# Mutating a nanobody against an ascorbate-specific PTS EIIA component

The target is the ascorbate-specific PTS system EIIA component from Bifidobacteriaceae.

Target sequence: MSYFQPNGMLYVDQVSDWREAVDLVTRPLLDAGTIERGYVDAIKTSIASPGGTYIDLGGGVALAHARPESGVVSTSLSVLRVGKPFLLADDEAHPINTMFCLAAKDSNAHIDLMQSLALLLTDSGKLAALNASSNVDELAAALA

Starting nanobody, numbered sequentially along the chain: EVQLVESGGGLVQAGGSLRLSCVASGIGTVPLTMAWYRQPPGNERDWVATINLGNTYYADSVKGRFTVSRDNAKNTLYLQMNSLEPEDTATYYCWDSLFEIWGQGTLVTVSS

Structure prediction before any mutation:
Amino acid sequence: MSYFQPNGMLYVDQVSDWREAVDLVTRPLLDAGTIERGYVDAIKTSIASPGGTYIDLGGGVALAHARPESGVVSTSLSVLRVGKPFLLADDEAHPINTMFCLAAKDSNAHIDLMQSLALLLTDSGKLAALNASSNVDELAAALA
Amino acid sequence: EVQLVESGGGLVQAGGSLRLSCVASGIGTVPLTMAWYRQPPGNERDWVATINLGNTYYADSVKGRFTVSRDNAKNTLYLQMNSLEPEDTATYYCWDSLFEIWGQGTLVTVSS
Repeated sequence: MSYFQPNGMLYVDQVSDWREAVDLVTRPLLDAGTIERGYVDAIKTSIASPGGTYIDLGGGVALAHARPESGVVSTSLSVLRVGKPFLLADDEAHPINTMFCLAAKDSNAHIDLMQSLALLLTDSGKLAALNASSNVDELAAALA
Repeated sequence: EVQLVESGGGLVQAGGSLRLSCVASGIGTVPLTMAWYRQPPGNERDWVATINLGNTYYADSVKGRFTVSRDNAKNTLYLQMNSLEPEDTATYYCWDSLFEIWGQGTLVTVSS
């Protein structure tokens, strides 16, 4: 995956709630200037809205994204692995242990990122390695 | 180009069954999260069911009667609708969360 930002792979033992997870996963993109604050705000608004938990992709993985006009500057990707699962939108039906933040500027970049994510999540060995990762080095190895 | 095409709608009597299909084309990989919505005549689009990597979710109004499933080899999403009621009358739409696209819909009419 060629779009990961420097320091864009994060591990924490736990978060206080899903809003903290969004803040953490978007931070490397904000720092790199590849997204604006409006994009972070749009993601949070979308998740808090009725039906916003459909970003739960299964396997403990969620995809934080919003419309690119909300503040995507350039195509970028980050990931947060959380040791203790958190509840997306405080909904007990949606435990999450890994959140990707995807910012796609154009259709080709969007397709590339979606294909890479789909291959990862449908590869049982890679998904198992992701779910077993407990630090940034293991997370990076699971995503290689 | 990613497209979703629904089929399987039609006229059915109350208590009957229908199976809807949604074929995803132009996707170079397996769809991850997909959903069914419905729009009753003169009303807004309502969520019906969602399937992701390992879970299915249902609106309370359809639990126990509807089953969402998919065949990843065929890139096809299904909705099995049993014990249909007149209140299930709607245009049913397939939706893909990753590409945020809709199908054109398939009409289901349930008569008394």

All structures and effects described here are computational predictions, not measurements.

## Leu53Asn

Leu53Asn is predicted to make the binder far less sticky toward the target. In CDR2, Leu53 lies against target Leu121 and shares a backbone hydrogen bond with target Leu57. With asparagine, no reliable pose emerges. Asparagine offers the same backbone groups, so the likelier problem is a polar amide facing a greasy helix surface. The starting sequence remains the working design.

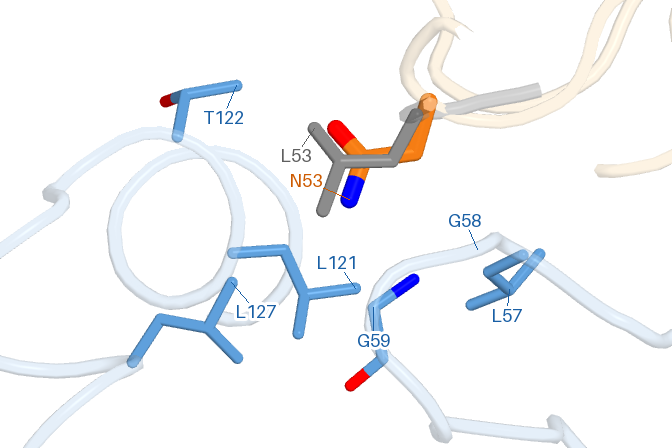
Leu53Asn laid onto the earlier pose near target Leu57 and Leu121, with the old side chain gray, the new one orange and target residues blue. Throughout, dashed lines are the polar contacts of just the one model drawn; the text follows the consensus of the predictions, so the two can differ.

## Gly28Asp, Leu98Met and Glu100Asp

This variant is expected to associate about as readily as the working design. Position 28 in CDR1 has no stable contact either way. In CDR3, Met98 keeps leucine's contact with target Met114 and its backbone hydrogen bond to His110, and also reaches Gln115. Glu100 only grazes target His65, while Asp100 grazes Arg67 and His110. The main contacts hardly change, and none of the mutations is kept.

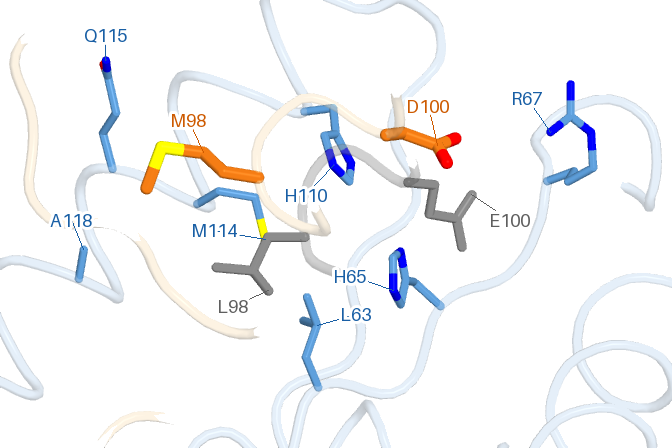
Leu98Met and Glu100Asp beside target His65, Arg67, His110 and Met114.

## Val30Pro

The thing to know about Val30Pro is that it leaves the predicted interaction about where it was. Valine in CDR1 rests on target Thr122, a contact proline gives up. Binder Leu53 and Leu98 lose their backbone hydrogen bonds, and Leu98 shifts from target Met114 to Ile111. The interface seems to tolerate some resettling, but valine stays.

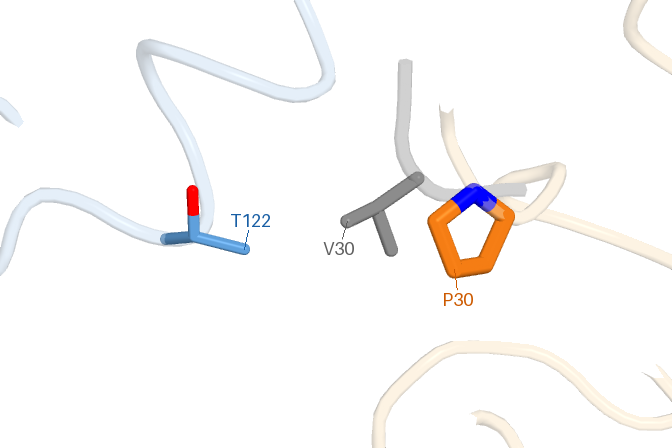
Val30Pro next to target Thr122.

## Thr56Pro

Thr56Pro renders the binder less sticky in the prediction. Thr56 in CDR2 has no lasting contact with the target, yet the proline variant cannot be placed with confidence. Lost side-chain contacts do not explain this; proline's backbone restriction may disturb the loop in this particular sequence. The working design is unchanged.

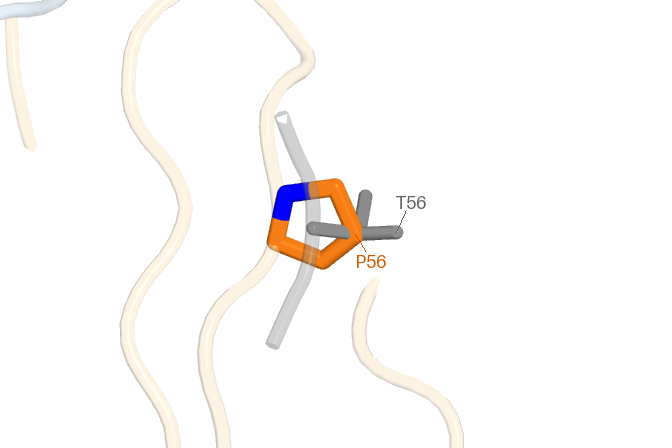
Thr56Pro, with no target residue close enough to draw.

## Tyr57Arg

The Tyr57Arg variant is computed to associate far less readily than the working design. The CDR2 tyrosine leans on Ala93 and His94 in a target loop, whereas arginine yields no dependable pose. A flat ring probably suits this patch better than a flexible, charged chain, even with target Asp91 nearby. Tyrosine stays.

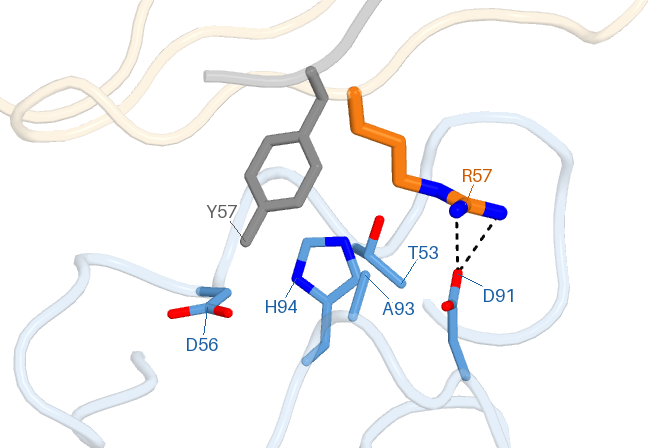
Tyr57Arg near target Asp91, Ala93 and His94.

## Gly28Glu

Gly28Glu leaves the modelled interaction essentially alone. Neither glycine nor glutamate holds a contact with the target, so the added charge presumably sits in solvent, as the earlier aspartate may have done. The mutation is not carried forward.

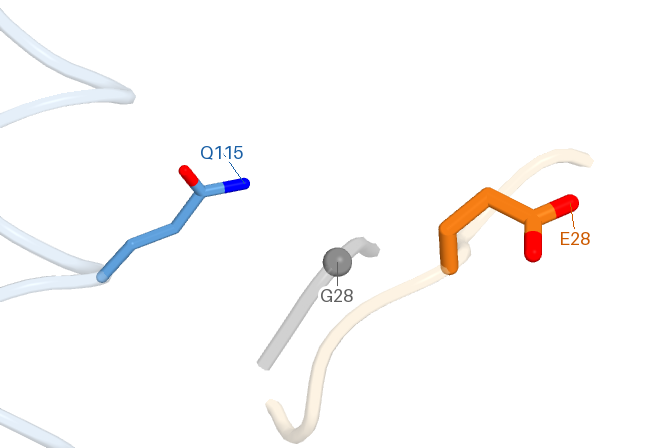
Gly28Glu with target Gln115.

## Gly28Asn, Asn52Phe and Ser97Met

Together these mutations make the binder far less sticky by prediction, and no trustworthy pose remains. Gly28 and the CDR3 residue Ser97 have no regular target contacts to lose. Asn52 in CDR2, however, hydrogen-bonds to the backbone of target Asp56 and touches Leu57. Phenylalanine cannot make that bond, which makes it a suspect, although this variant cannot separate the three. All are dropped.

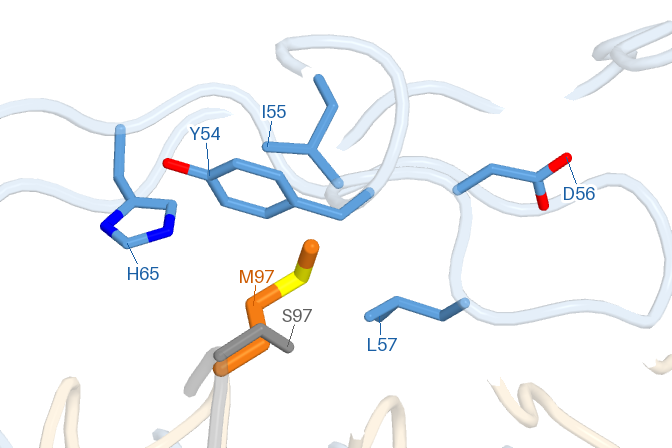
Ser97Met laid onto the earlier pose near target Tyr54, Ile55 and His65.

## Asn52Leu

With Asn52Leu alone, the binder is expected to associate far less readily. Again there is no credible pose. Leucine is close to asparagine in size and could in principle pack against target Leu57, but it has no amide to offer the Asp56 backbone. That suggests the hydrogen bond matters more here than hydrophobic surface. Asn52 is retained.

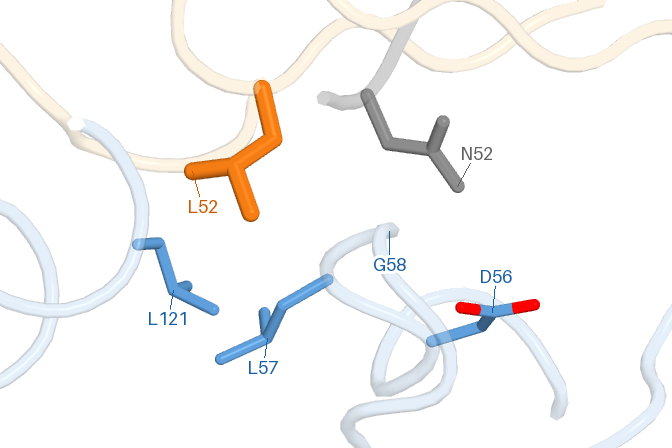
Asn52Leu beside target Asp56 and Leu57.

## Thr33Ser and Phe99Leu

The point about this pair is that it strengthens the predicted interaction. In CDR1, Thr33 packs against target Tyr54, while the smaller serine hydrogen-bonds to that residue's backbone. In CDR3, Phe99 sits on target Ile111, and leucine moves to Met114.

Binder Ile27 and Thr29 also reach Met114, and the Ser97 backbone bonds to target His65, although Leu53 and Leu98 lose their backbone hydrogen bonds. Smaller side chains may let the loops seat more closely, but neither mutation can be credited alone. Both enter the working design.

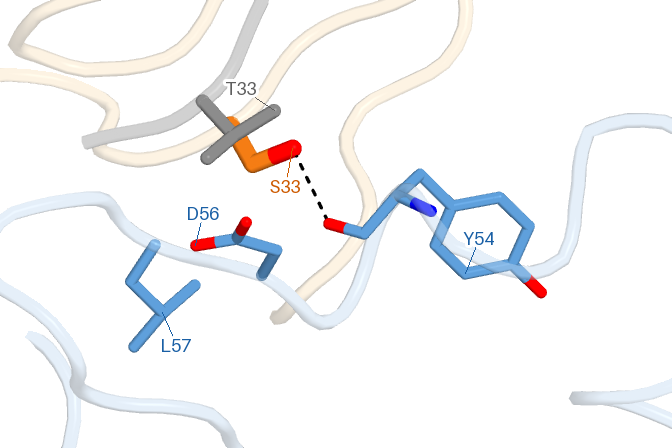
Thr33Ser near target Tyr54, Asp56 and Leu57.

## Leu53Ile

Leu53Ile leaves the binder no more or less sticky in the model. Isoleucine keeps the contact with target Leu121 and restores the backbone hydrogen bond to Leu57, while binder Asn52 gains packing on target Asp56. Set beside the asparagine result, this suggests that position 53 needs aliphatic character more than an exact shape. Leucine stays.

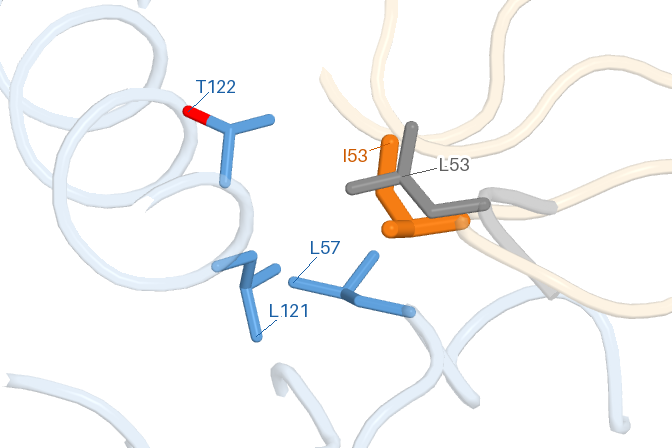
Leu53Ile among target Leu57, Leu121 and Thr122.

## Thr29Leu, Gly54Val and Leu98Met

This variant is predicted to associate more readily than the working design. Leu29 in CDR1 does not hold threonine's contacts with target Met114 and Gln115, and binder Ile27 also lets go of Met114. In CDR2, Val54 reaches target Gly58, where glycine had no firm contact. Met98 keeps leucine's packing on target Leu63 and Met114, adds Leu57 and regains the backbone bond to His110.

A flexible methionine plausibly fits this hydrophobic patch well, but Leu98Met also appeared in an earlier neutral combination, so the credit remains unassigned. All three are carried forward.

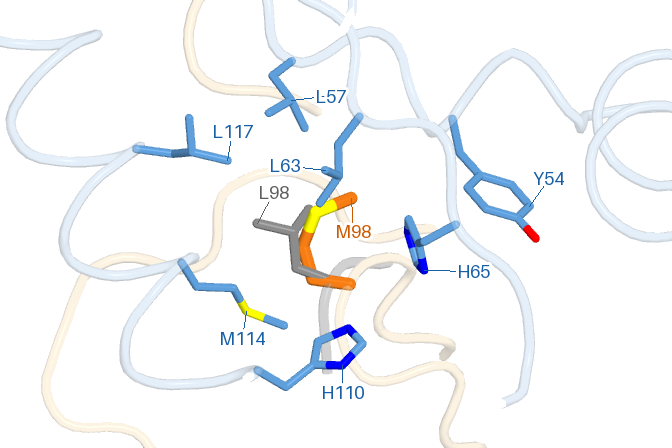
Leu98Met among target Leu57, Leu63, His110 and Met114.

## Ser97Ala, Met98Ser and Glu100Asp

These three CDR3 mutations weaken the computed interaction. Ala97 still touches target Tyr54 but lacks serine's backbone bond to His65. Ser98 keeps target His110 and Met114 but loses Leu57 and Leu63. Glu100 by now lies along target His65, Ala66 and Arg67, hydrogen-bonding with the last, and aspartate holds none of this.

Shorter side chains probably fail to span the gap, despite small gains at binder Asn52 and Leu53. Glu100Asp was part of a neutral variant earlier, when glutamate had little contact to lose. Nothing is kept.

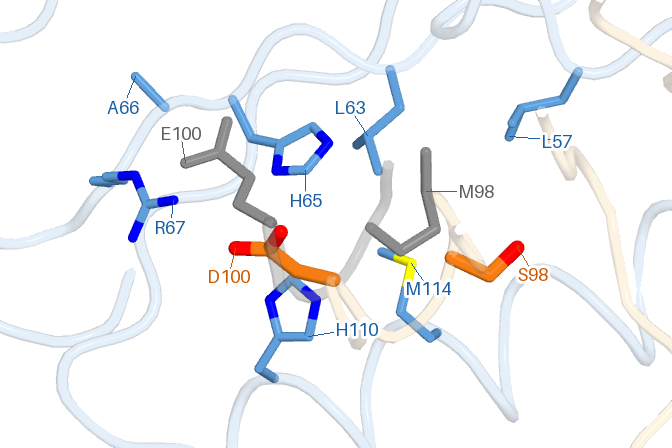
Met98Ser and Glu100Asp near target Leu57, Leu63, His65 and Arg67.

## Ser33Asp and Leu99Ile

This pair is modelled to render the binder far less sticky. Asp33 loses serine's hydrogen bond and only skims target Tyr54, Asp56 and Leu57. Ile99 leaves target Met114 and just brushes His110. Leu53 regains its backbone bond, but framework Trp47 comes off target Pro50 and Gly51, and binder Thr50 comes off Tyr54.

A carboxylate near target Asp56 and a backbone carbonyl could be repelled, though isoleucine's branching may also contribute. The working design stands.

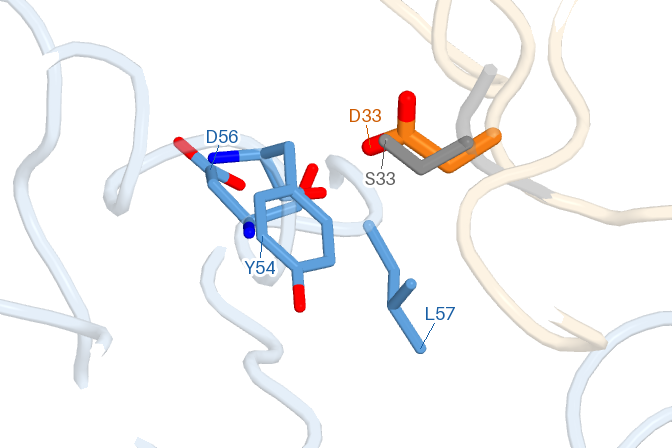
Ser33Asp beside target Tyr54, Asp56 and Leu57.

## Ser97Gly

The Ser97Gly variant is expected to associate more readily. Glycine gives up serine's packing on target Tyr54 but keeps the backbone hydrogen bond to His65. Its neighbor Met98 now reaches both Tyr54 and His65. Removing the side chain seems to give methionine the room, or the backbone freedom, to settle further in. Gly97 joins the working design.

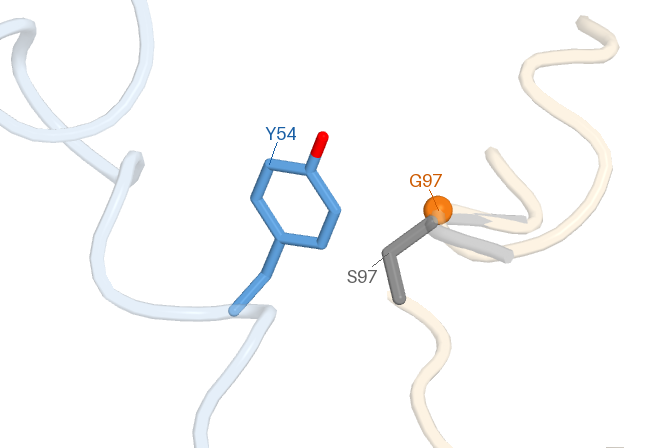
Ser97Gly next to target Tyr54.

## Leu53Tyr, Tyr57Asp and Gly97Leu

Taken together, these mutations greatly weaken the predicted interaction. Tyr53 sits on target Thr122 instead of Leu121. Asp57 trades the ring's packing on target Ala93 and His94 for hydrogen bonds to Thr53 and His94, and comes close to the like charge of Asp91.

Leu97 packs on target Tyr54, His65 and Met114, and its backbone bond moves from His65 to His110. Binder Val30 and Glu100 add contacts, but Met98 loses target Tyr54 and Leu57, and Leu32 also loses Leu57. The new contacts apparently displace better ones, though the blame cannot be divided. None is kept.

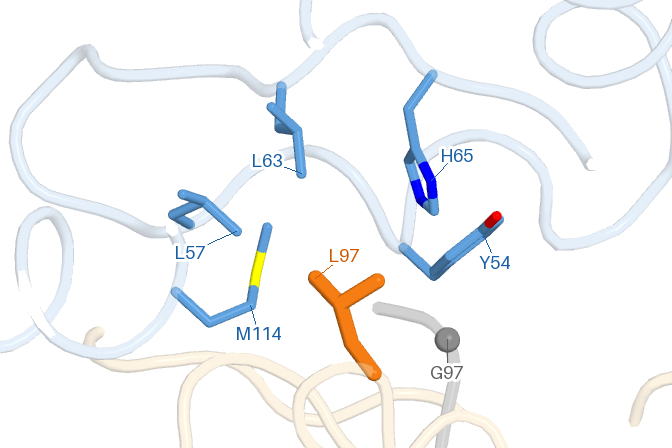
Gly97Leu among target Tyr54, Leu57, His65 and Met114.

## Thr56Pro on the current background

This time Thr56Pro makes the binder stickier in the prediction. Position 56 still has no sustained target contact with either residue. Further away, Met98 adds target Ile55, while Gly97 loses its backbone bond to His65. Proline may stiffen CDR2 in a useful shape now that Val54 is nearby, but the contacts do not really explain the reversal. The mutation is kept.

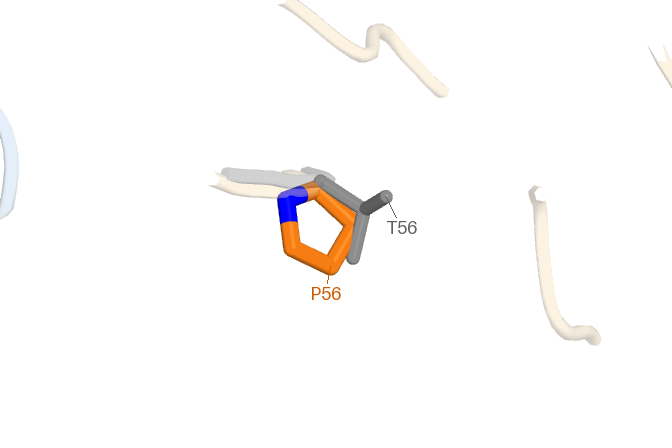
Thr56Pro in the later design, with no target residue near enough to show.

## What this target wants from a binder

The best design carries Thr29Leu, Thr33Ser, Gly54Val, Thr56Pro, Ser97Gly, Leu98Met and Phe99Leu. It has a confidently modelled interface and is predicted to bind far better than the starting nanobody.

Final sequence: EVQLVESGGGLVQAGGSLRLSCVASGIGLVPLSMAWYRQPPGNERDWVATINLVNPYYADSVKGRFTVSRDNAKNTLYLQMNSLEPEDTATYYCWDGMLEIWGQGTLVTVSS

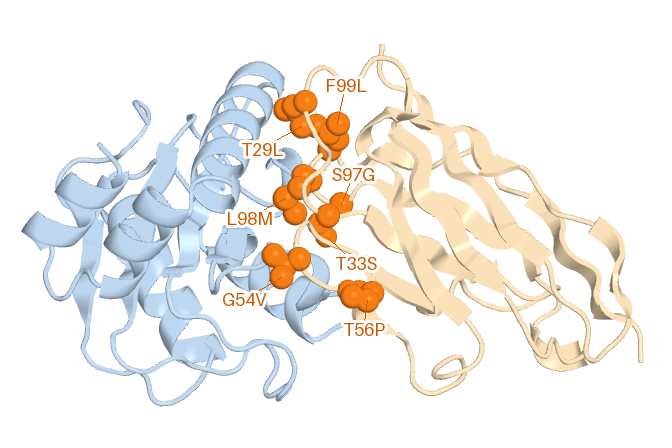
The final complex, with the target pale blue, the binder pale orange and the mutated side chains as orange spheres.

The predictions favor aliphatic side chains over the target's hydrophobic face. Binder Met98 spans target Tyr54, Ile55, Leu57 and Met114, apparently helped by glycine at 97. Binder Leu32 covers target Leu57, Met114, Leu117 and Ala118, and Leu29 settles on Met114 and Gln115 in the final model. Position 53 takes leucine or isoleucine against target Leu121.

Around that core, they favor small polar residues that bond to the target's backbone: Ser33 to Tyr54 and Asn52 to Asp56. Binder Glu100 has the reach for a salt bridge with target Arg67. Aromatic rings supply further packing, with binder Tyr57 on target Ala93 and His94, Trp95 on Tyr54, and Trp47 on Pro50 and Gly51.

The predictions argue most clearly against asparagine at binder position 53, leucine at 52 and arginine at 57. Evidence from combined mutations also discourages aspartate at 33 or 57, bulk at 97, and shorter side chains at 98 and 100. Positions 28 and 30 look tolerant, while proline at 56 is favored only in the later sequence, so a mutation's predicted value can depend on the design that receives it.